Reshaping a helical minibinder against ORFF

The starting design was a 68-residue minibinder with three helices, set against a mostly helical surface of ORFF (NCBI gi 806602). Every structure and every effect on binding described here was computed, and none was measured.

The target sequence, possibly one domain of the protein: MLLTIRVPELNNKEFSFKDSTANIKMATRLMKKSFQDQVDAQEASEVSEENKDISKMSDEEYLQYQIEQNKKQIHTFDTELKSIDFTIEILGKILGLNKKDSSILEELSLTEIGELLAHVSFRLNNPGVSEDEYWDLQEVGSTKK

The starting binder: SEKREELKRAFAIFKEQKDKLNLDNFAEVLAILEEEKDKTTDPDVRANYTSFMAVLVFLYRQKRLISQ

Predicted structure:
């Protein structure tokens, strides 16, 4: 089934994609990565906290501790950058974006990316729900008070 | 129409939790969606709760990263 969505974040352009196995697999891989990265981050945090009493370190030990903390932070940044890049890549592939529109995704806030991800995922999960119905559901779910 | 009402509810809960999401309440936010997912047997509604949870995980991780 061909699905058409209107994307406010991309200047209200309309994009079409199928509820194909390939698109469902890409969306599922993105969800899997989101949960896996959170599990990995939680496990790393627990290990790091177990090994710390900095008040008893020599100056040399404290310098090495700072180097290791910096290496862990660099790894965390790399993981998060890859997560963002993968999200943008998957959205671009599902929506069939050209290079120009893919570049606009990088200009969006992370909140806007999350909203687009929710929109695409919803339409893939509910191919019988029209785009007008999606926006009707979105309006009802929005508190306008 | 029961399905449409369940989808409306799922959307409303997702939007409310997305707006509330911060570094201190993430576990509570996920627990709320998981609890609502457990109240339904419709596979499409359950899939929507799972997708919404994944989006909230994504947003939480980015908020956590920026705060450091």
């Amino acid at each position: 089934m061909l699905l058409t969505i209107r994307v406010p974040e991309l200047n209200n352009k309309e994009f079409s994609f199928k509820d194909s196995t390939a698109n469902i697999k890409m969306a599922t891989r993105l969800m899997k990565k989101s949960f896996q990265d959170q599990v990995d981050a939680q496990e790393a945090s627990e290990v790091s906290e177990e090994n710390k009493d900095i008040s008893k370190m020599s100056d040399e030990e404290y310098l090495q501790y700072q180097i290791e903390q910096n290496k862990k932070q660099i790894h965390t940044f790399d993981t998060e950058l890859k997560s963002i890049d993968f999200t943008i890549e998957i959205l671009g592939k599902i929506l069939g974006l050209n290079k120009k529109d893919s570049s606009i995704l990088e200009e969006l806030s992370l909140t806007e990316i999350g909203e687009l991800l929710a929109h695409v995922s919803f339409r893939l999960n509910n191919p019988g729900v029209s785009e007008d119905e999606y926006w009707d559901l979105q309006e009802v779910g929005s508190t306008k008070k | 129409s029961e399905k449409r009402e369940e989808l409306k509810r799922a959307f409303a809960i997702f939007k409310e939790q997305k707006d509330k999401l911060n570094l201190d309440n993430f576990a509570e936010v996920l627990a709320i969606l998981e609890e609502e997912k457990d109240k339904t047997t419709d596979p499409d509604v359950r899939a929507n709760y799972t997708s919404f949870m994944a989006v909230l995980v994504f947003l939480y991780r980015q908020k956590r990263l920026i705060s450091q």

The binder's third helix made most of the contacts, running from the target's N125 and N126, past M31 and F35, to F77 and E80. Its first helix lay along the target's E115, F122 and L137, and its second touched the target's Q38. A script chose the swaps, and each mutant was built on and compared with the best so far, the working design.

The first mutant was F58->T. The binder's F58, in the third helix, rested against the target's T87 and I113. The prediction: a far worse binder. The complex could no longer be placed with confidence, probably because threonine was too small to fill the space the ring had occupied.

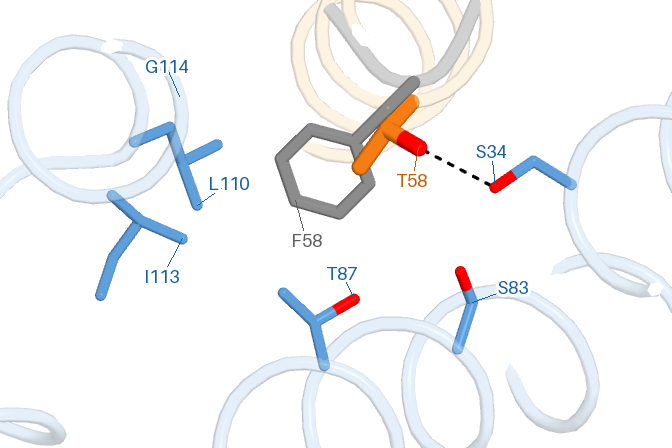
F58->T near the target's T87 and I113, with the old side chain gray, the new one orange and target residues blue. Here and below, any dashes link polar atoms that lie close in one sampled model; the description keeps to bonds found in a majority of the models.

In the same helix, S51->M replaced a serine that hydrogen-bonded to the target's N125. Here's my read on it: probably no real difference in predicted affinity. Methionine gave up the bond but reached the target's M31, S121 and F122, so nonpolar contact may have offset the loss.

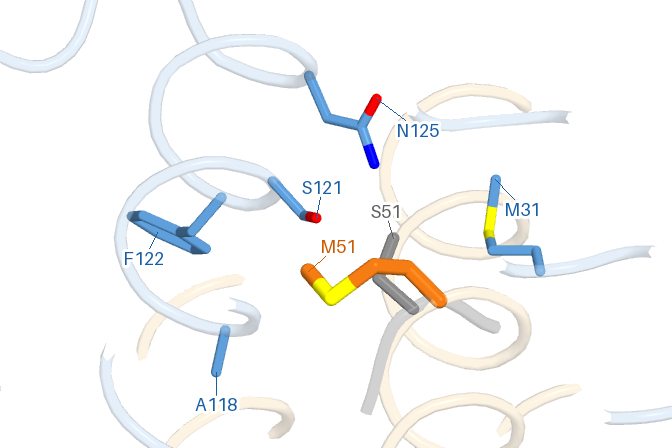
S51->M among the target's M31, S121, F122 and N125.

One turn earlier, A47->R lengthened a side chain that only grazed the target's N125. For this swap, the model expected binding to rise. Arginine lay against N125 and hydrogen-bonded to it, backbone included, apparently using a partner that alanine was too short to engage. This became the working design.

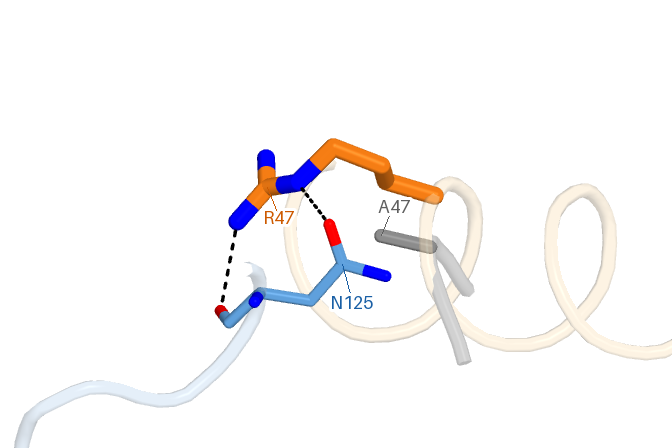
A47->R beside the target's N125.

Y60->P/L65->I altered the far end of the third helix, where Y60 touched the target's Q38 and L65 met its F77 and E80. The computed result: a much worse binder. Neither new residue kept a consistent hold on the target. Proline disrupts helices and is the natural suspect, but the swaps were not separated.

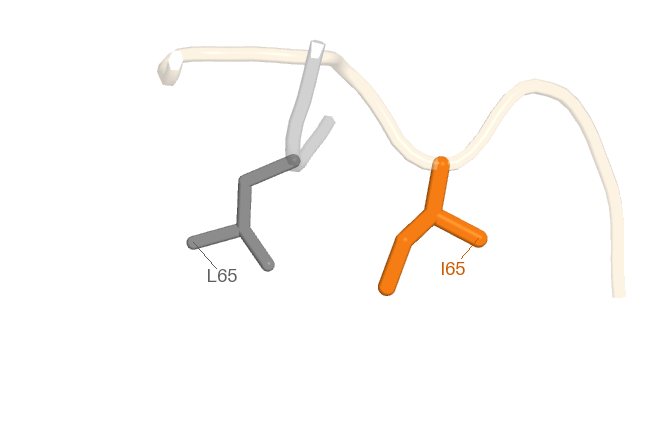
L65->I, with the old binder laid onto the new pose and no target residue near enough to draw.

S51->D/R61->N changed the serine bonded to the target's N125 and a third-helix arginine that touched its D37 and Q38 and formed a salt bridge with E80. My read: probably a loss in predicted affinity. Aspartate hydrogen-bonded to the target's S121 and N125, while asparagine hardly reached the target. Losing a positive charge beside an acidic patch could explain the drop, though the added negative charge may have contributed.

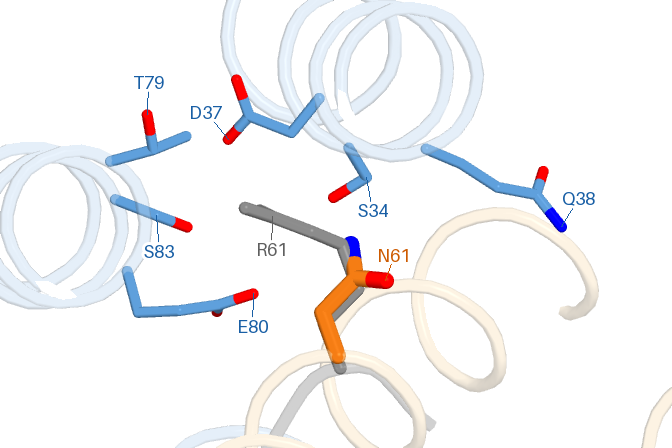
R61->N near the target's D37, Q38 and E80.

Next came K18->Q/A54->S. In the first helix, K18 formed a salt bridge with the target's E115. In the third, A54 sat against the target's M31 and F35, with a backbone hydrogen bond to S34. The model expected binding to hold. Serine, still small, kept alanine's contacts, while glutamine only brushed E115, suggesting that this salt bridge was dispensable.

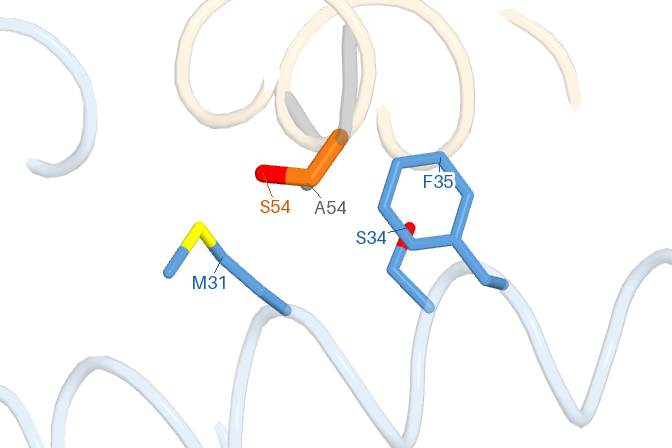
A54->S beside the target's M31, S34 and F35.

F11->Q/Q68->S paired a first-helix ring, nestled among the target's F122, Y134, L137 and Q138, with the binder's last residue, which hydrogen-bonded to the target's Q73. The forecast: a worse binder. Q11 hydrogen-bonded to Q138 but lost both aromatic neighbors, and S68 lost the bond to Q73. A polar group probably suited the greasy site at 11 poorly, although either swap could be responsible.

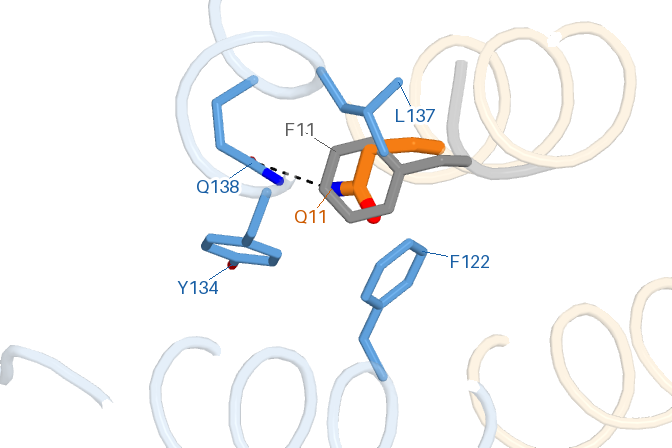
F11->Q among the target's F122, Y134, L137 and Q138.

K8->M replaced a first-helix lysine lying against the target's L137. Here's my read on this one: probably weaker binding, going by the prediction. Methionine touched the same leucine and nothing else shifted, so the contacts don't explain the result.

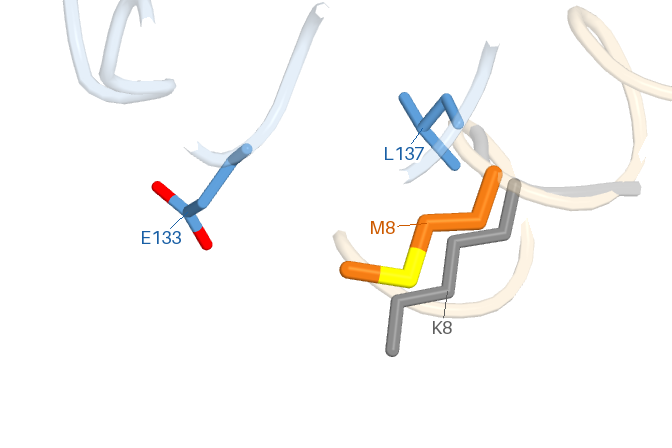
K8->M near the target's E133 and L137.

Near the start of that helix, R4->H changed an arginine that formed a salt bridge with the target's E133. For R4->H, the model expected binding to stay about level. Histidine leaned against E133 and hydrogen-bonded to it, which seemed an adequate substitute.

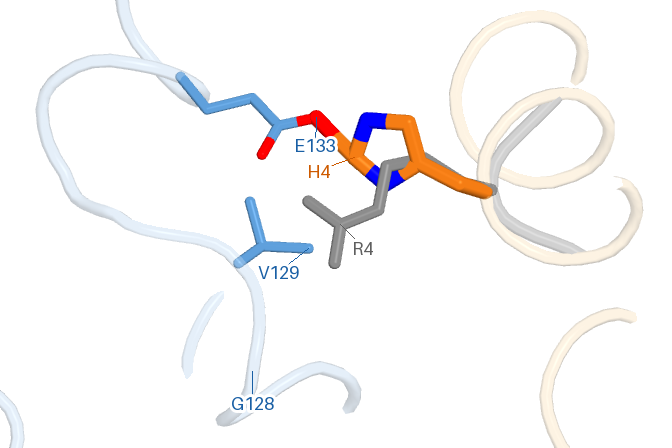
R4->H near the target's V129 and E133.

R4->N/M53->W changed the same arginine along with a third-helix methionine that rested on the target's F35. The prediction: a far worse binder. No reliable arrangement of the complex emerged. Tryptophan may have been too bulky beside F35, but neither swap was tried alone.

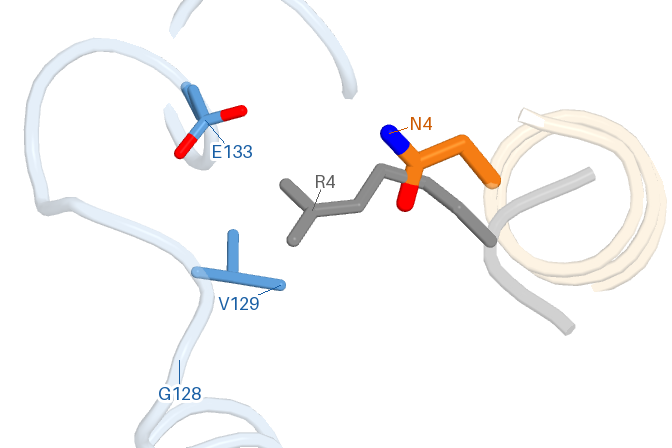
R4->N with the target's G128, V129 and E133.

Y60->D returned to the tyrosine touching the target's Q38. My read: probably a drop in computed affinity. Aspartate found no lasting partner, and the binder's F26, in the second helix, also lost touch with Q38. The ring may have helped hold that corner together, and a negative charge could be unwelcome near the target's acidic residues.

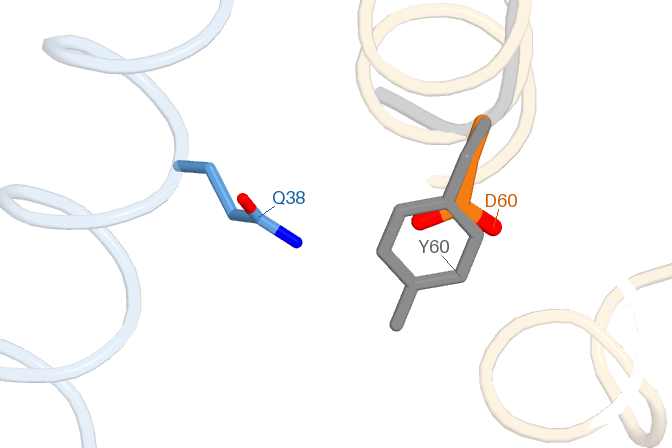
Y60->D beside the target's Q38.

R47->T shortened the arginine that hydrogen-bonded to the target's N125. Here the model expected binding to fall. Threonine scarcely met N125, much like the original alanine, suggesting that a polar group was little use without enough reach.

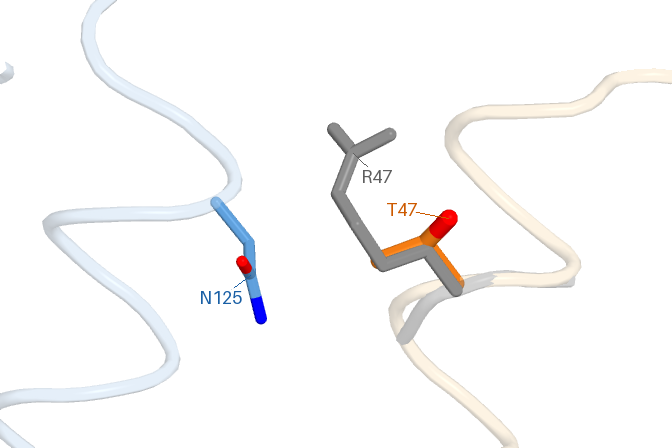
R47->T beside the target's N125.

R47->Y put an aromatic ring in place of that same partner of N125. The computed verdict: no real change in binding. Tyrosine lay against the target's M31 and N125 and hydrogen-bonded to its T28. Length with a hydrogen-bonding tip, rather than positive charge, seemed to be what this position needed.

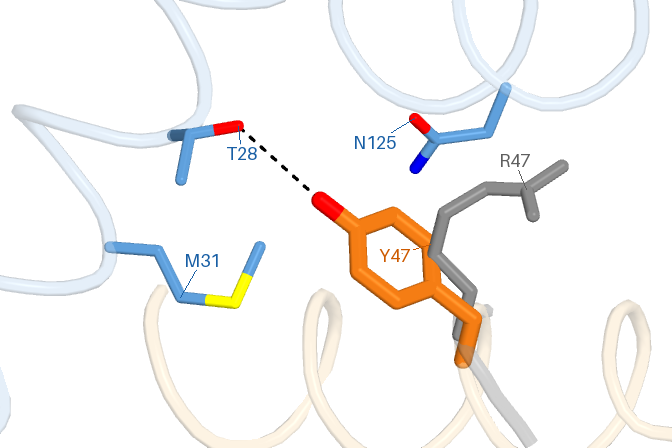
R47->Y with the target's T28, M31 and N125.

K18->H revisited the lysine paired with the target's E115. Here's my read on K18->H: probably a loss in modelled affinity. Histidine touched E115 without a salt bridge, and the binder's K15 and R47 lost hydrogen bonds to the target's backbone. Since glutamine had been tolerated at 18, the ring's shape or these indirect shifts seem likelier causes than the missing charge.

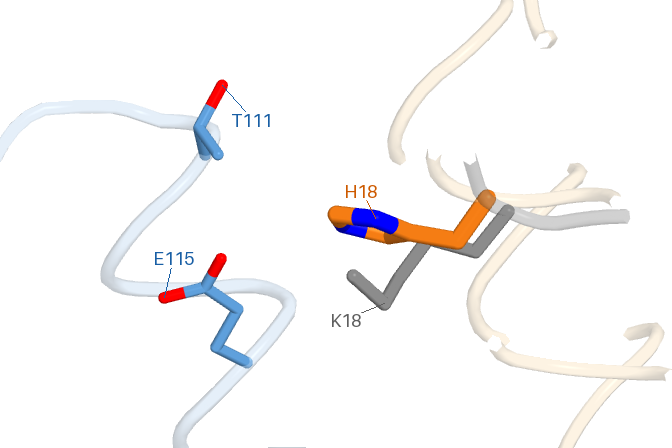
K18->H near the target's T111 and E115.

R4->L/L59->Q replaced the arginine paired with the target's E133 and a third-helix leucine that skimmed its L110, T111 and G114. For this pair, the model expected binding to hold. L4 just brushed the target's V129, and Q59 just brushed G114. The salt bridge to E133 therefore looked optional.

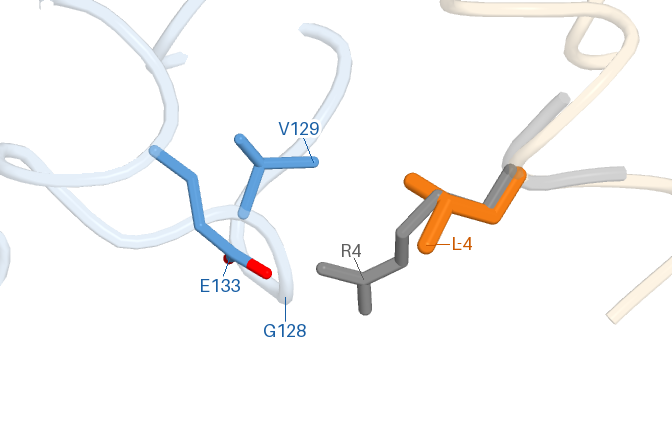
R4->L near the target's V129 and E133.

F52->Y added a hydroxyl to a third-helix ring that leaned on the target's F122. The prediction: a worse binder. Tyrosine kept only faint contact with F122, and the binder's F11 lost that residue too. The hydroxyl probably unsettled a snug nonpolar cluster.

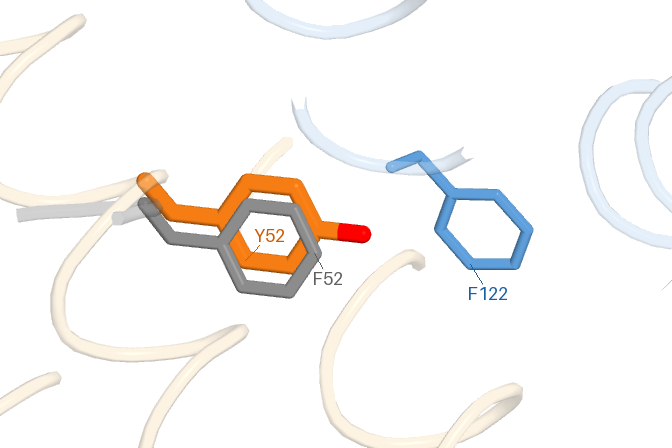
F52->Y beside the target's F122.

F11->L/Q62->M changed the ring among the target's F122, Y134, L137 and Q138, plus a third-helix glutamine touching its I84 and L110. My read: probably a gain in predicted affinity. Leucine kept all the ring's partners, and the binder's L7 and N48 now met F122, while F52 shifted to the target's A118. Methionine retained I84 and L110 and added contact with the target's E80. A better fit around F122 or a greasier side chain at 62 could each explain it. Both swaps joined R47 in the working design.

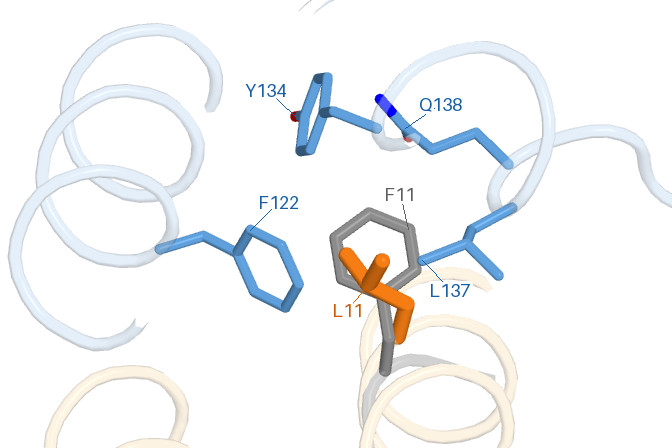
F11->L among the target's F122, Y134, L137 and Q138.

L59->H replaced a leucine that now rested against the target's G114. The model expected binding to fall. Histidine touched the target's T111 as well as G114, but the binder's L7, L11 and N48 all lost F122. Glutamine had been tolerated here, so the rigid ring may have nudged the binder out of position.

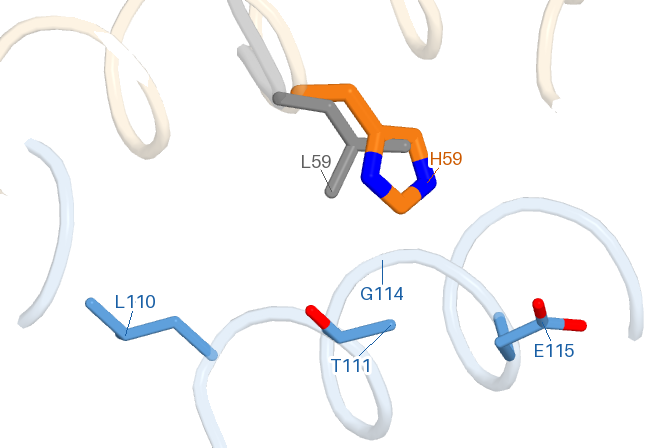
L59->H near the target's T111 and G114.

R4->L/R61->Y replaced two arginines. R4 touched the target's L137 and paired with E133, while R61 now formed salt bridges with the target's D37 and E80 and hydrogen-bonded to S83. The computed outcome: a worse binder. L4 kept only L137, and Y61 lay against the target's Q38 and A41, leaving the acids unpaired. Leucine at 4 had been tolerated in another combination, which points toward position 61 without proving it.

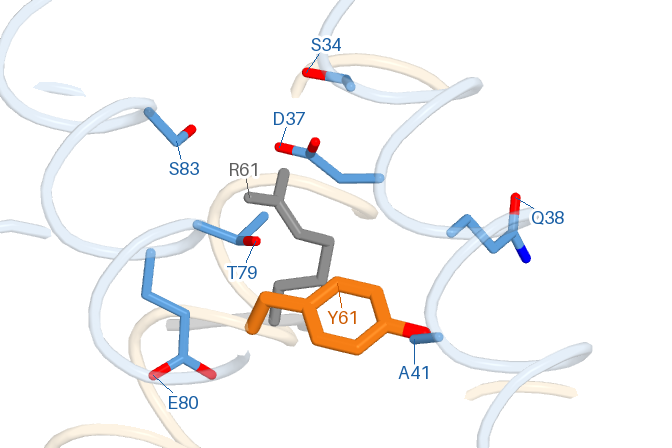
R61->Y among the target's D37, Q38, A41 and E80.

The best design overall carried F11->L/A47->R/Q62->M. It was predicted to bind far better than the start, with a confidently modelled interface.

The final sequence: SEKREELKRALAIFKEQKDKLNLDNFAEVLAILEEEKDKTTDPDVRRNYTSFMAVLVFLYRMKRLISQ

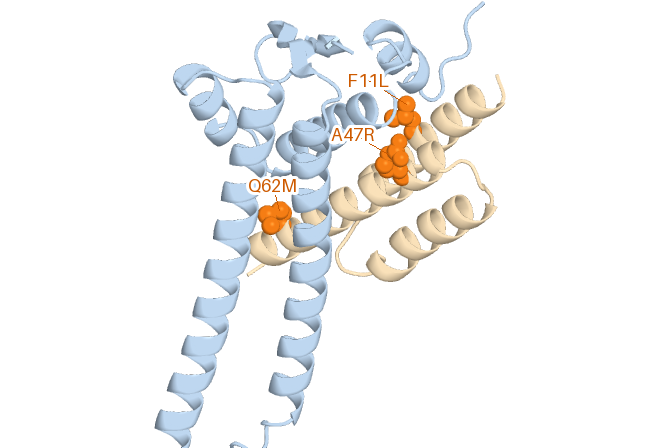
The final complex, with the target pale blue, the binder pale orange and the changed side chains as orange spheres.

Against this target, the predictions favored a third helix with a large nonpolar side chain at 58, facing the target's T87 and I113, and a long hydrogen-bonding one, arginine or tyrosine, at 47 beside its N125. They favored keeping the binder's F52 and Y60, and, on evidence from paired swaps, R61 at the target's acidic D37 and E80. Leucine at 11, by the target's F122 and Y134, and methionine at 62, by its I84 and L110, were favored together. Binder positions 4 and 51 allowed some variety, and the salt bridges from 4 and 18 appeared expendable.

The predictions argued against threonine at binder positions 47 or 58, tyrosine at 52, aspartate at 60, methionine at 8, and histidine at 18 or 59. Proline at 60, tryptophan at 53 and glutamine at 11 also looked risky, though each was seen only alongside another swap.